Nanobody mutations against a bacterial STAS domain-containing protein

The target is a STAS domain-containing protein from bacteria, with the sequence: MPKVEVRISGAPEKEKIQSKLAFSAIVKGDVIIQSRLESDATLNDHLVWLWGMLKNERRFLKTLQAEGARISCHCTTSKREIHLLPNAAEMIHLLGIELIIETKSSS

The starting nanobody, numbered sequentially along its chain, is: QVQLQESGGGLVQAGGSLRLSCAASGNTISGYFVGWYRQAPGKEREFVAGILRSSTYYADSVKGRFTISRDNAKNTVYLQMNSLKPEDTAVYYCAALSPYGVNSYWGQGTQVTVSS

Predicted complex (target, then binder):
């Protein structure tokens, strides 16, 4: 099952960022917005959820990036196939962030 | 292509309850991400509660007091607001986001006023 979150690294004033962004927390120096969807959600479901939370914050995110923050969407999955629908790809483009997919195998 | 109409707002005493409705027309919203947002005077619009399929999500400030639900037969999403506080006073909006698009459809809003 995919685990999906947006990570904001290298930003000053993390508490201000955290108070502005719903479902966010400060974790090991990063501001994290973790998708709250259940375990049967697809990558596309998670991206729709994150888009719903972040689409109106796009200017704010761009300001943070201009100030040196690195913003990316991280997906961790054990799935062999990763399906990205056109609207989800468009959402990542419109947010202006990197999508990073980490595939994990059991150890 | 989706129109949303909120109803159920009004004036209520602190500790009271209200139920907001968001009725959709023009298309079914059964698969949409539907959320309630609120905006108090002089403040930015903030997320209150959301539903996607059977999963529900709440802002920390309303968790335990508000419940979002969906009736697909009526193409309507509800927000049950209990234990209301003066700080819940705001215009409440519903918004629907298609699982296959990027644009949201918004209602016109309904005023909720909680007196102390």
């Amino acid at each position: 099952m995919p685990k999906v979150e947006v990570r904001i690294s290298g930003a000053p004033e993390k508490e201000k960022i955290q108070s502005k962004l719903a479902f966010s927390a400060i974790v090991k120096g990063d501001v994290i917005i973790q998708s709250r969807l259940e375990s049967d959600a697809t990558l596309n479901d998670h991206l729709v959820w994150l888009w719903g939370m972040l689409k109106n914050e796009r200017r704010f995110l761009k300001t943070l990036q201009a100030e040196g923050a690195r913003i990316s969407c991280h997906c961790t999955t054990s799935k062999r196939e990763i399906h990205l629908l056109p609207n989800a790809a468009e959402m990542i483009h419109l947010l202006g962030i990197e999508l990073i997919i980490e595939t994990k195998s059991s150890s | 292509q989706v129109q949303l109409q909120e109803s159920g707002g009004g004036l209520v005493q602190a500790g009271g309850s209200l139920r907001l409705s968001c009725a959709a027309s023009g298309n079914t919203i059964s698969g949409y991400f539907v959320g309630w947002y609120r905006q108090a005077p002089g403040k930015e619009r903030e997320f209150v509660a959301g539903i996607l399929r059977s999963s529900t999500y709440y802002a920390d400030s309303v968790k335990g007091r508000f419940t979002i639900s969906r009736d697909n037969a009526k193409n309507t999403v509800y927000l049950q607001m209990n234990s209301l506080k003066p700080e819940d006073t705001a215009v409440y909006y519903c918004a629907a986001l298609s699982p296959y698009g990027v644009n949201s459809y918004w209602g016109q809003g309904t005023q909720v006023t909680v007196s102390s």

Nothing here is measured: the structures and outcomes all come from computer prediction.

The first trial combines P99I, Y100R and V102A in the binder's CDR3. The Pro99 backbone hydrogen-bonds to the target's Asn87, and Tyr100 rests on its Leu85. Val102 makes backbone hydrogen bonds to the target's Trp51 and Lys55 and packs against its Trp51, Glu90, Met91 and Leu94. Predicted affinity decreases sharply from that of the starting design, our reference. No reliable complex emerges, and the mutations cannot be judged separately.

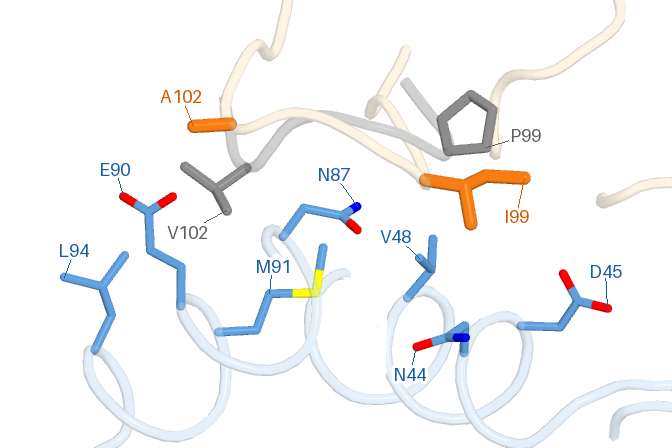
V102A and P99I, overlaid on the reference pose near the target's Val48, Asn87 and Met91, with old side chains gray, new ones orange and target residues blue. Throughout, dashed lines are the polar contacts of just the one model drawn; the text goes by what most predictions agree on, which may be fewer bonds.

Next come R53N, P99T and Y100F. Arg53, in CDR2, forms a salt bridge with the target's Asp45, while Pro99 and Tyr100 touch its Asn87 and Leu85. The variant is far inferior by the score, and its placement is uncertain. Losing the positive charge or proline's rigidity could each contribute.

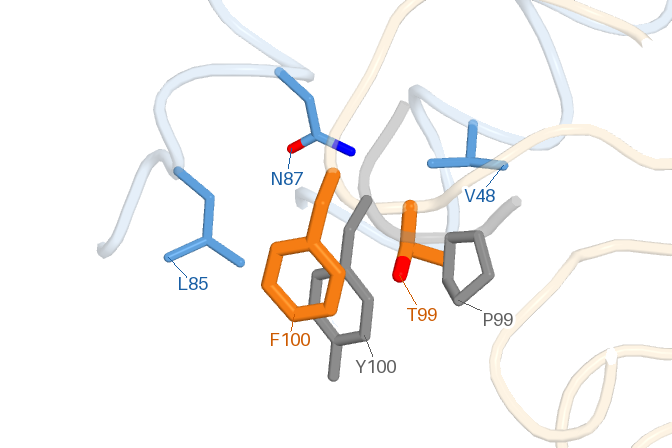
P99T and Y100F beside the target's Val48, Leu85 and Asn87.

The third trial makes S55Y, Y58W and G101D. In CDR2, Ser55 grazes the target's Glu38 and Tyr58 its Phe23; in CDR3, the Gly101 backbone hydrogen-bonds to its Asn87. Together the mutations are predicted to diminish binding greatly. All add bulk, but without a dependable pose the cause stays open.

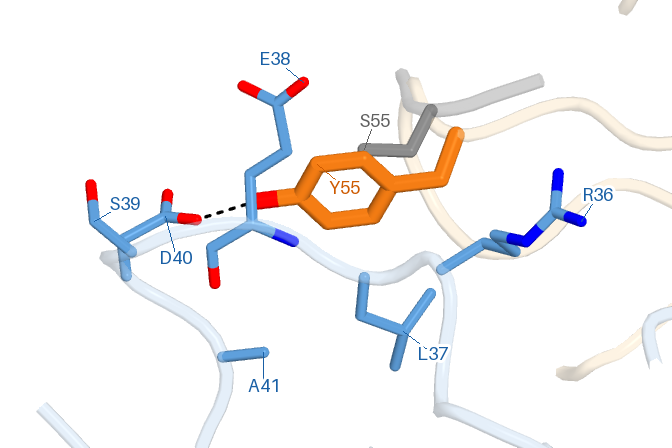
S55Y near the target's Leu37, Glu38 and Asp40.

R53F, Y57R and V102Y follow. Besides Arg53 and Val102, they alter Tyr57 of CDR2, which lies against the target's Phe23, Arg36, Leu37 and Trp49. This design badly underperforms in silico and cannot be placed with confidence. Changing several main contacts at once obscures which matters.

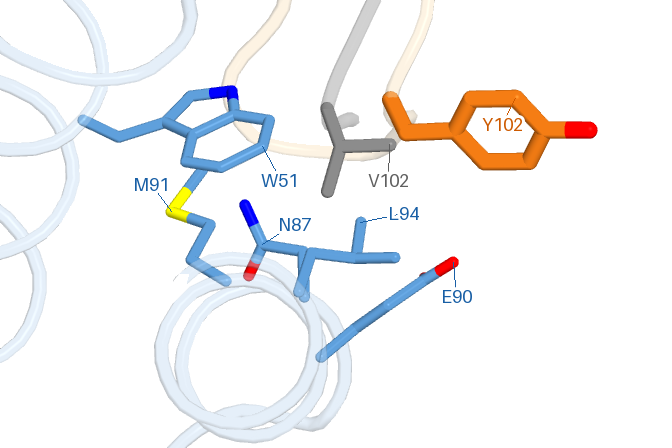
V102Y, overlaid on the reference pose among the target's Trp51, Met91 and Leu94.

R53F is then tried alone, replacing the partner of the target's Asp45. Predicted affinity again decreases steeply, with no trustworthy pose. A phenyl ring cannot pair with a carboxylate, so the salt bridge is probably an anchor, and its loss may also explain the earlier variants lacking Arg53.

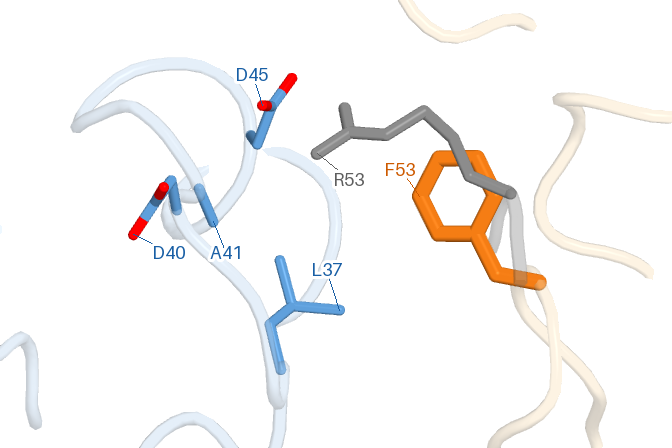
R53F beside the target's Leu37, Asp40 and Asp45.

F33Q changes a CDR1 residue that sits on the target's helical Trp49, Gly52 and Met53. It outperforms the starting design in silico and becomes the reference. Gln33 packs against the target's Val48 and Trp49 and hydrogen-bonds to the Val48 backbone, so a flexible polar side chain may fit this helix better than a rigid ring. Elsewhere, the binder's Glu44 loses its salt bridge to the target's Lys20, but Glu44 and Lys63 also escape like charges, the target's Glu57 and Arg36, which may help.

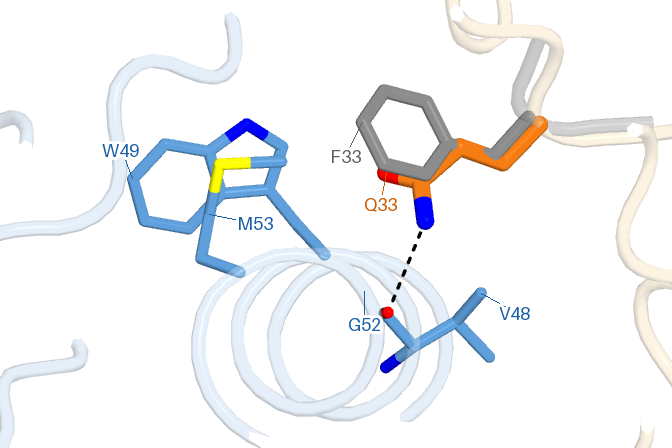
F33Q against the target's Val48, Trp49, Gly52 and Met53.

L97A shortens a CDR3 side chain resting on the target's Val48 and Trp51. The result is much inferior by the score. Ala97 only brushes Val48, and the binder's Leu52, Tyr57 and Tyr100 lose packing, despite a new salt bridge from its Asp60 to the target's Arg36. Leucine likely fills a hydrophobic space that steadies the wider interface.

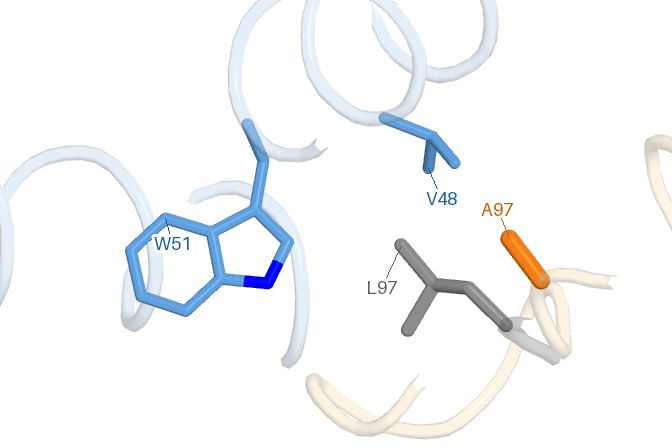
L97A next to the target's Val48 and Trp51.

V102A is now tested by itself. In this reference, Val102 hydrogen-bonds through its backbone to the target's Trp51 and nestles among its Trp51, Asn87, Glu90 and Met91. The mutation is predicted to diminish binding severely, and no credible pose remains. Alanine keeps the same backbone groups, so the missing side-chain packing is the likely cause.

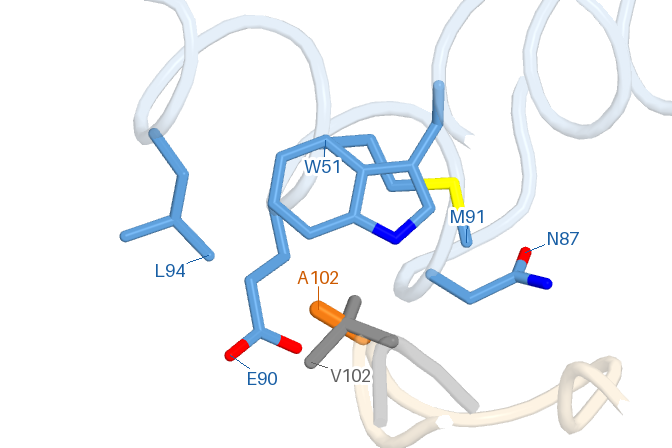
V102A among the target's Trp51, Glu90, Met91 and Leu94.

Q33V replaces the glutamine that touches the target's Val48 and Trp49. Predicted affinity decreases by a wide margin. Val33 keeps only Trp49, and the framework's Phe47 comes off the target's Met53, although Val102 regains its bond to the target's Lys55. Both hydrophobic residues tried here trail glutamine, which suggests that its reach and polar tip matter together.

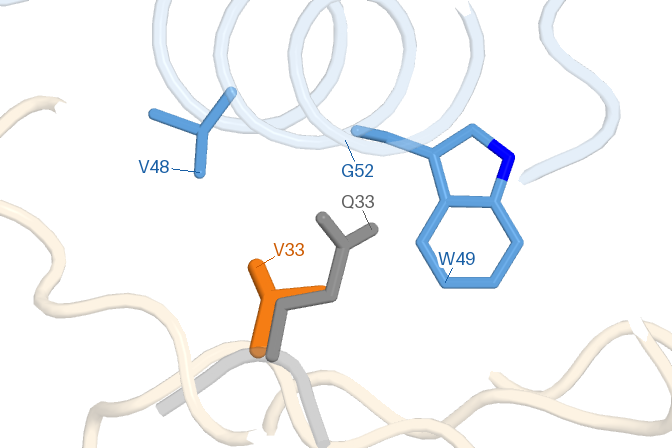
Q33V near the target's Val48, Trp49 and Gly52.

Y58W enlarges a CDR2 ring that scarcely reaches the target's Phe23. It performs about level with the reference in silico and is not kept. Trp58 remains peripheral, which probably explains the tolerance, and a renewed contact between the binder's Tyr57 and the target's Arg36 brings no evident benefit.

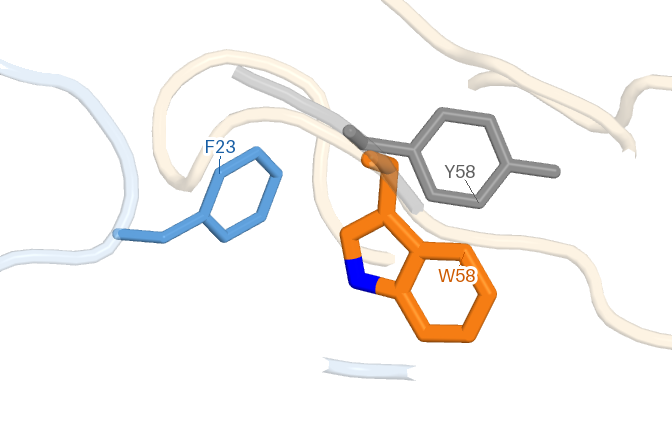
Y58W beside the target's Phe23.

Y57R, on its own, replaces the ring lying on the target's Phe23 and Trp49. It underperforms heavily in silico. Arg57 still touches Trp49 and hydrogen-bonds to the backbone of the target's Ser35, but it leaves Phe23 and presses against the target's Arg36. The binder's Phe47 also loses the target's Met53. Charge repulsion and lost aromatic packing are plausible causes.

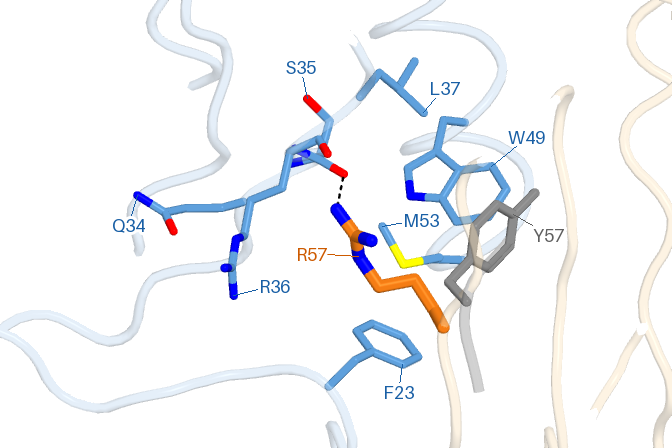
Y57R among the target's Phe23, Ser35, Arg36 and Trp49.

The next trial joins Y57F, V102P and S104Y. Tyr57 contacts the target's Phe23 and Trp49, Val102 sits against its Trp51, and Ser104 of CDR3 hydrogen-bonds to its Lys55. The combination is far inferior by the score, with no well-defined pose. Proline is a suspect, since it lacks a backbone NH and constrains the loop, but this trial does not isolate it.

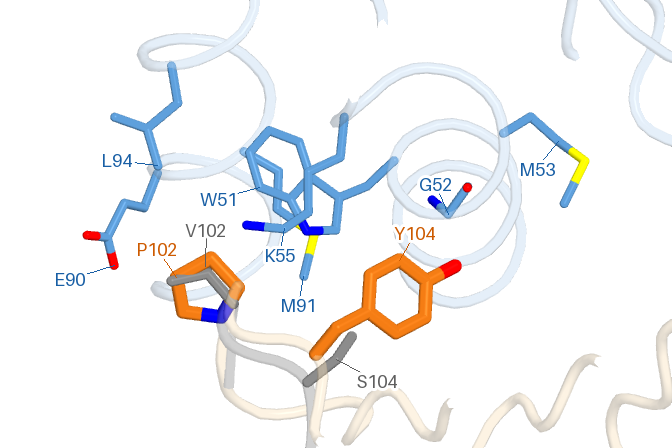
V102P and S104Y near the target's Trp51, Lys55 and Met91.

Y100T removes the CDR3 ring that rests on the target's Leu85. Predicted affinity decreases greatly. Thr100 only skims the target's Asn87 and Met91. The binder's Gly101 switches its backbone bond from the target's Asn87 to Trp51, Gln33 and Leu97 stop packing on the target's Val48, and the Glu44 salt bridge returns. Tyrosine may support the loop's shape, though the contacts do not fully explain the loss.

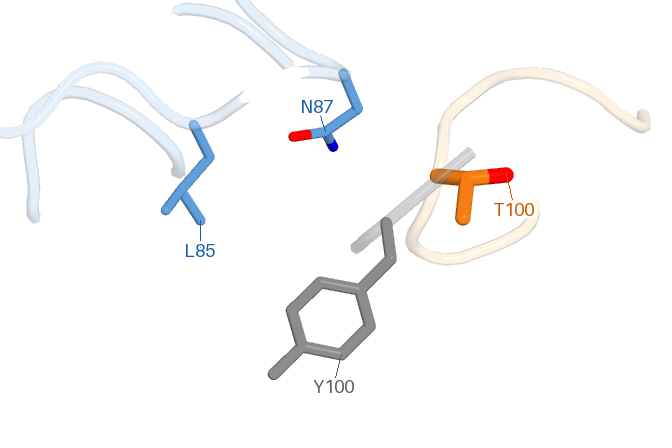
Y100T beside the target's Leu85 and Asn87.

R53S, Y57I and G101K are tried together. Arg53 now pairs with the target's Asp40 as well as Asp45, Tyr57 lies on its Phe23 and Trp49, and Gly101 bonds to its Asn87. The set is predicted to diminish binding drastically, and the model cannot settle on a pose. Losing arginine might suffice, given R53F, but the other mutations may contribute.

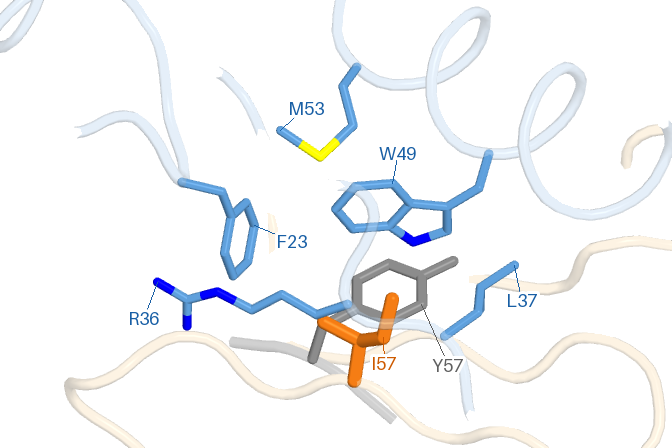
Y57I among the target's Phe23, Arg36, Trp49 and Met53.

Another trial combines L52F, Y57F and G101S. Leu52 of CDR2 touches the target's Leu37, Tyr57 its Phe23 and Trp49, and the Gly101 backbone its Asn87. Predicted affinity increases greatly, and this design becomes the reference. Phe52 spans the target's Leu37, Asp45 and Val48, while Phe57 covers its Phe23, Arg36, Trp49 and Met53. Ser101 loses the Asn87 bond and makes only light contact. The binder's Pro99 takes over packing on the target's Val48 from Gln33 and Leu97, Tyr100 leaves the target's Leu85, and Glu44 again pairs with the target's Lys20. Broader hydrophobic coverage by CDR2 is a reasonable explanation, but no single mutation can be credited.

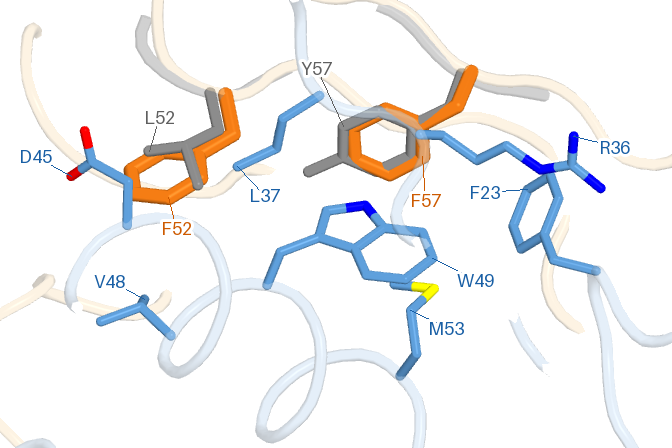
L52F and Y57F against the target's Phe23, Leu37, Val48, Trp49 and Met53.

V102E puts a charge in place of the valine, which now packs on the target's Trp51, Glu90 and Leu94. The variant is inferior by the score. Glu102 keeps the backbone bond to Trp51 and the packing on Trp51 and Leu94, but loses Glu90. A carboxylate probably suits neither the hydrophobic surroundings nor the acidic neighbor.

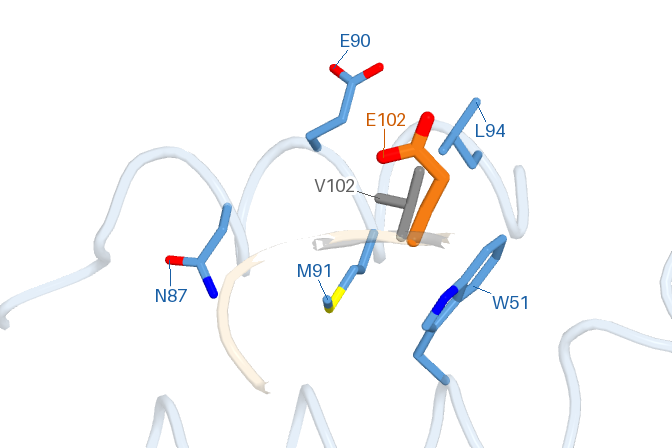
V102E among the target's Trp51, Glu90 and Leu94.

S104D alters a serine that, in this reference, is only in faint contact with the target's Lys55. Predicted affinity is essentially unchanged, and the mutation is not kept. Asp104 packs against Lys55 and forms a salt bridge with it, but the cost of shedding water may cancel the gain.

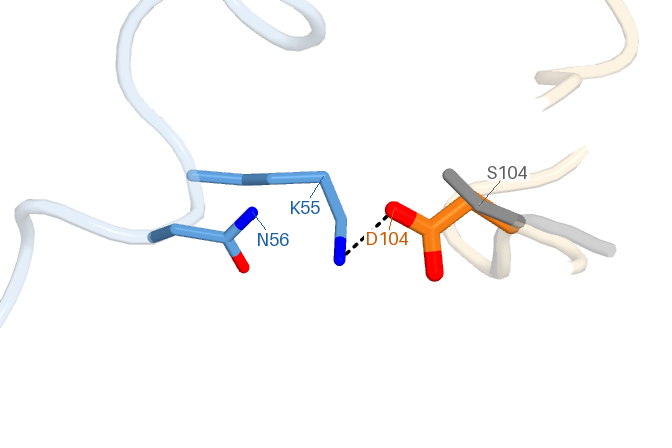
S104D beside the target's Lys55 and Asn56.

The best design overall carries F33Q, L52F, Y57F and G101S. It far outperforms the start in silico and has a confidently predicted interface. Its sequence is: QVQLQESGGGLVQAGGSLRLSCAASGNTISGYQVGWYRQAPGKEREFVAGIFRSSTFYADSVKGRFTISRDNAKNTVYLQMNSLKPEDTAVYYCAALSPYSVNSYWGQGTQVTVSS

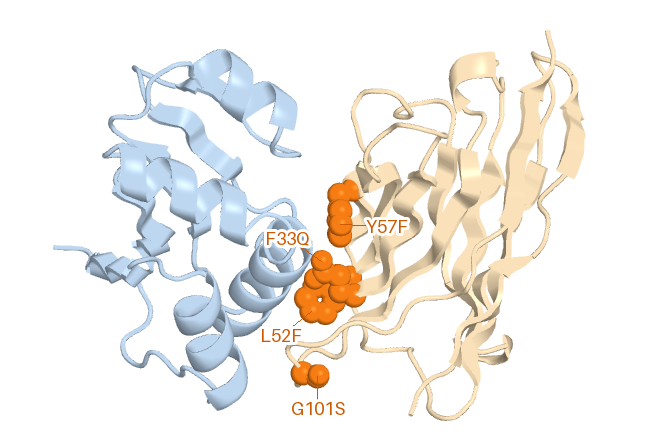
The final complex, with the target pale blue, the binder pale orange and side chains that differ from the start as orange spheres.

Against this target, the predictions favor hydrophobic packing anchored by a charge pair. In the binder, they favor Arg53 facing the target's Asp45, Leu97 on its Trp51, and the compact, nonpolar Val102 among its Trp51, Glu90 and Leu94. Phenylalanines at binder positions 52 and 57, with the framework's Phe47, cover the target's Phe23, Leu37, Val48, Trp49 and Met53, although the new rings succeed only in a set with Ser101. Gln33 is preferred beside the target's Trp49, even though its hydrogen bond is not seen in the final model. Tyr100 is worth keeping, as is Pro99, which bonds to the target's Asn87 but is never changed alone.

The predictions disfavor removing the charge at binder position 53, shrinking 97, 100 or 102, and putting a hydrophobic residue at 33. They also argue against placing arginine beside the target's Arg36 or glutamate beside its Glu90. Binder positions 58 and 104 tolerate the mutations tried there singly, but neither a larger ring nor an added salt bridge improves predicted binding.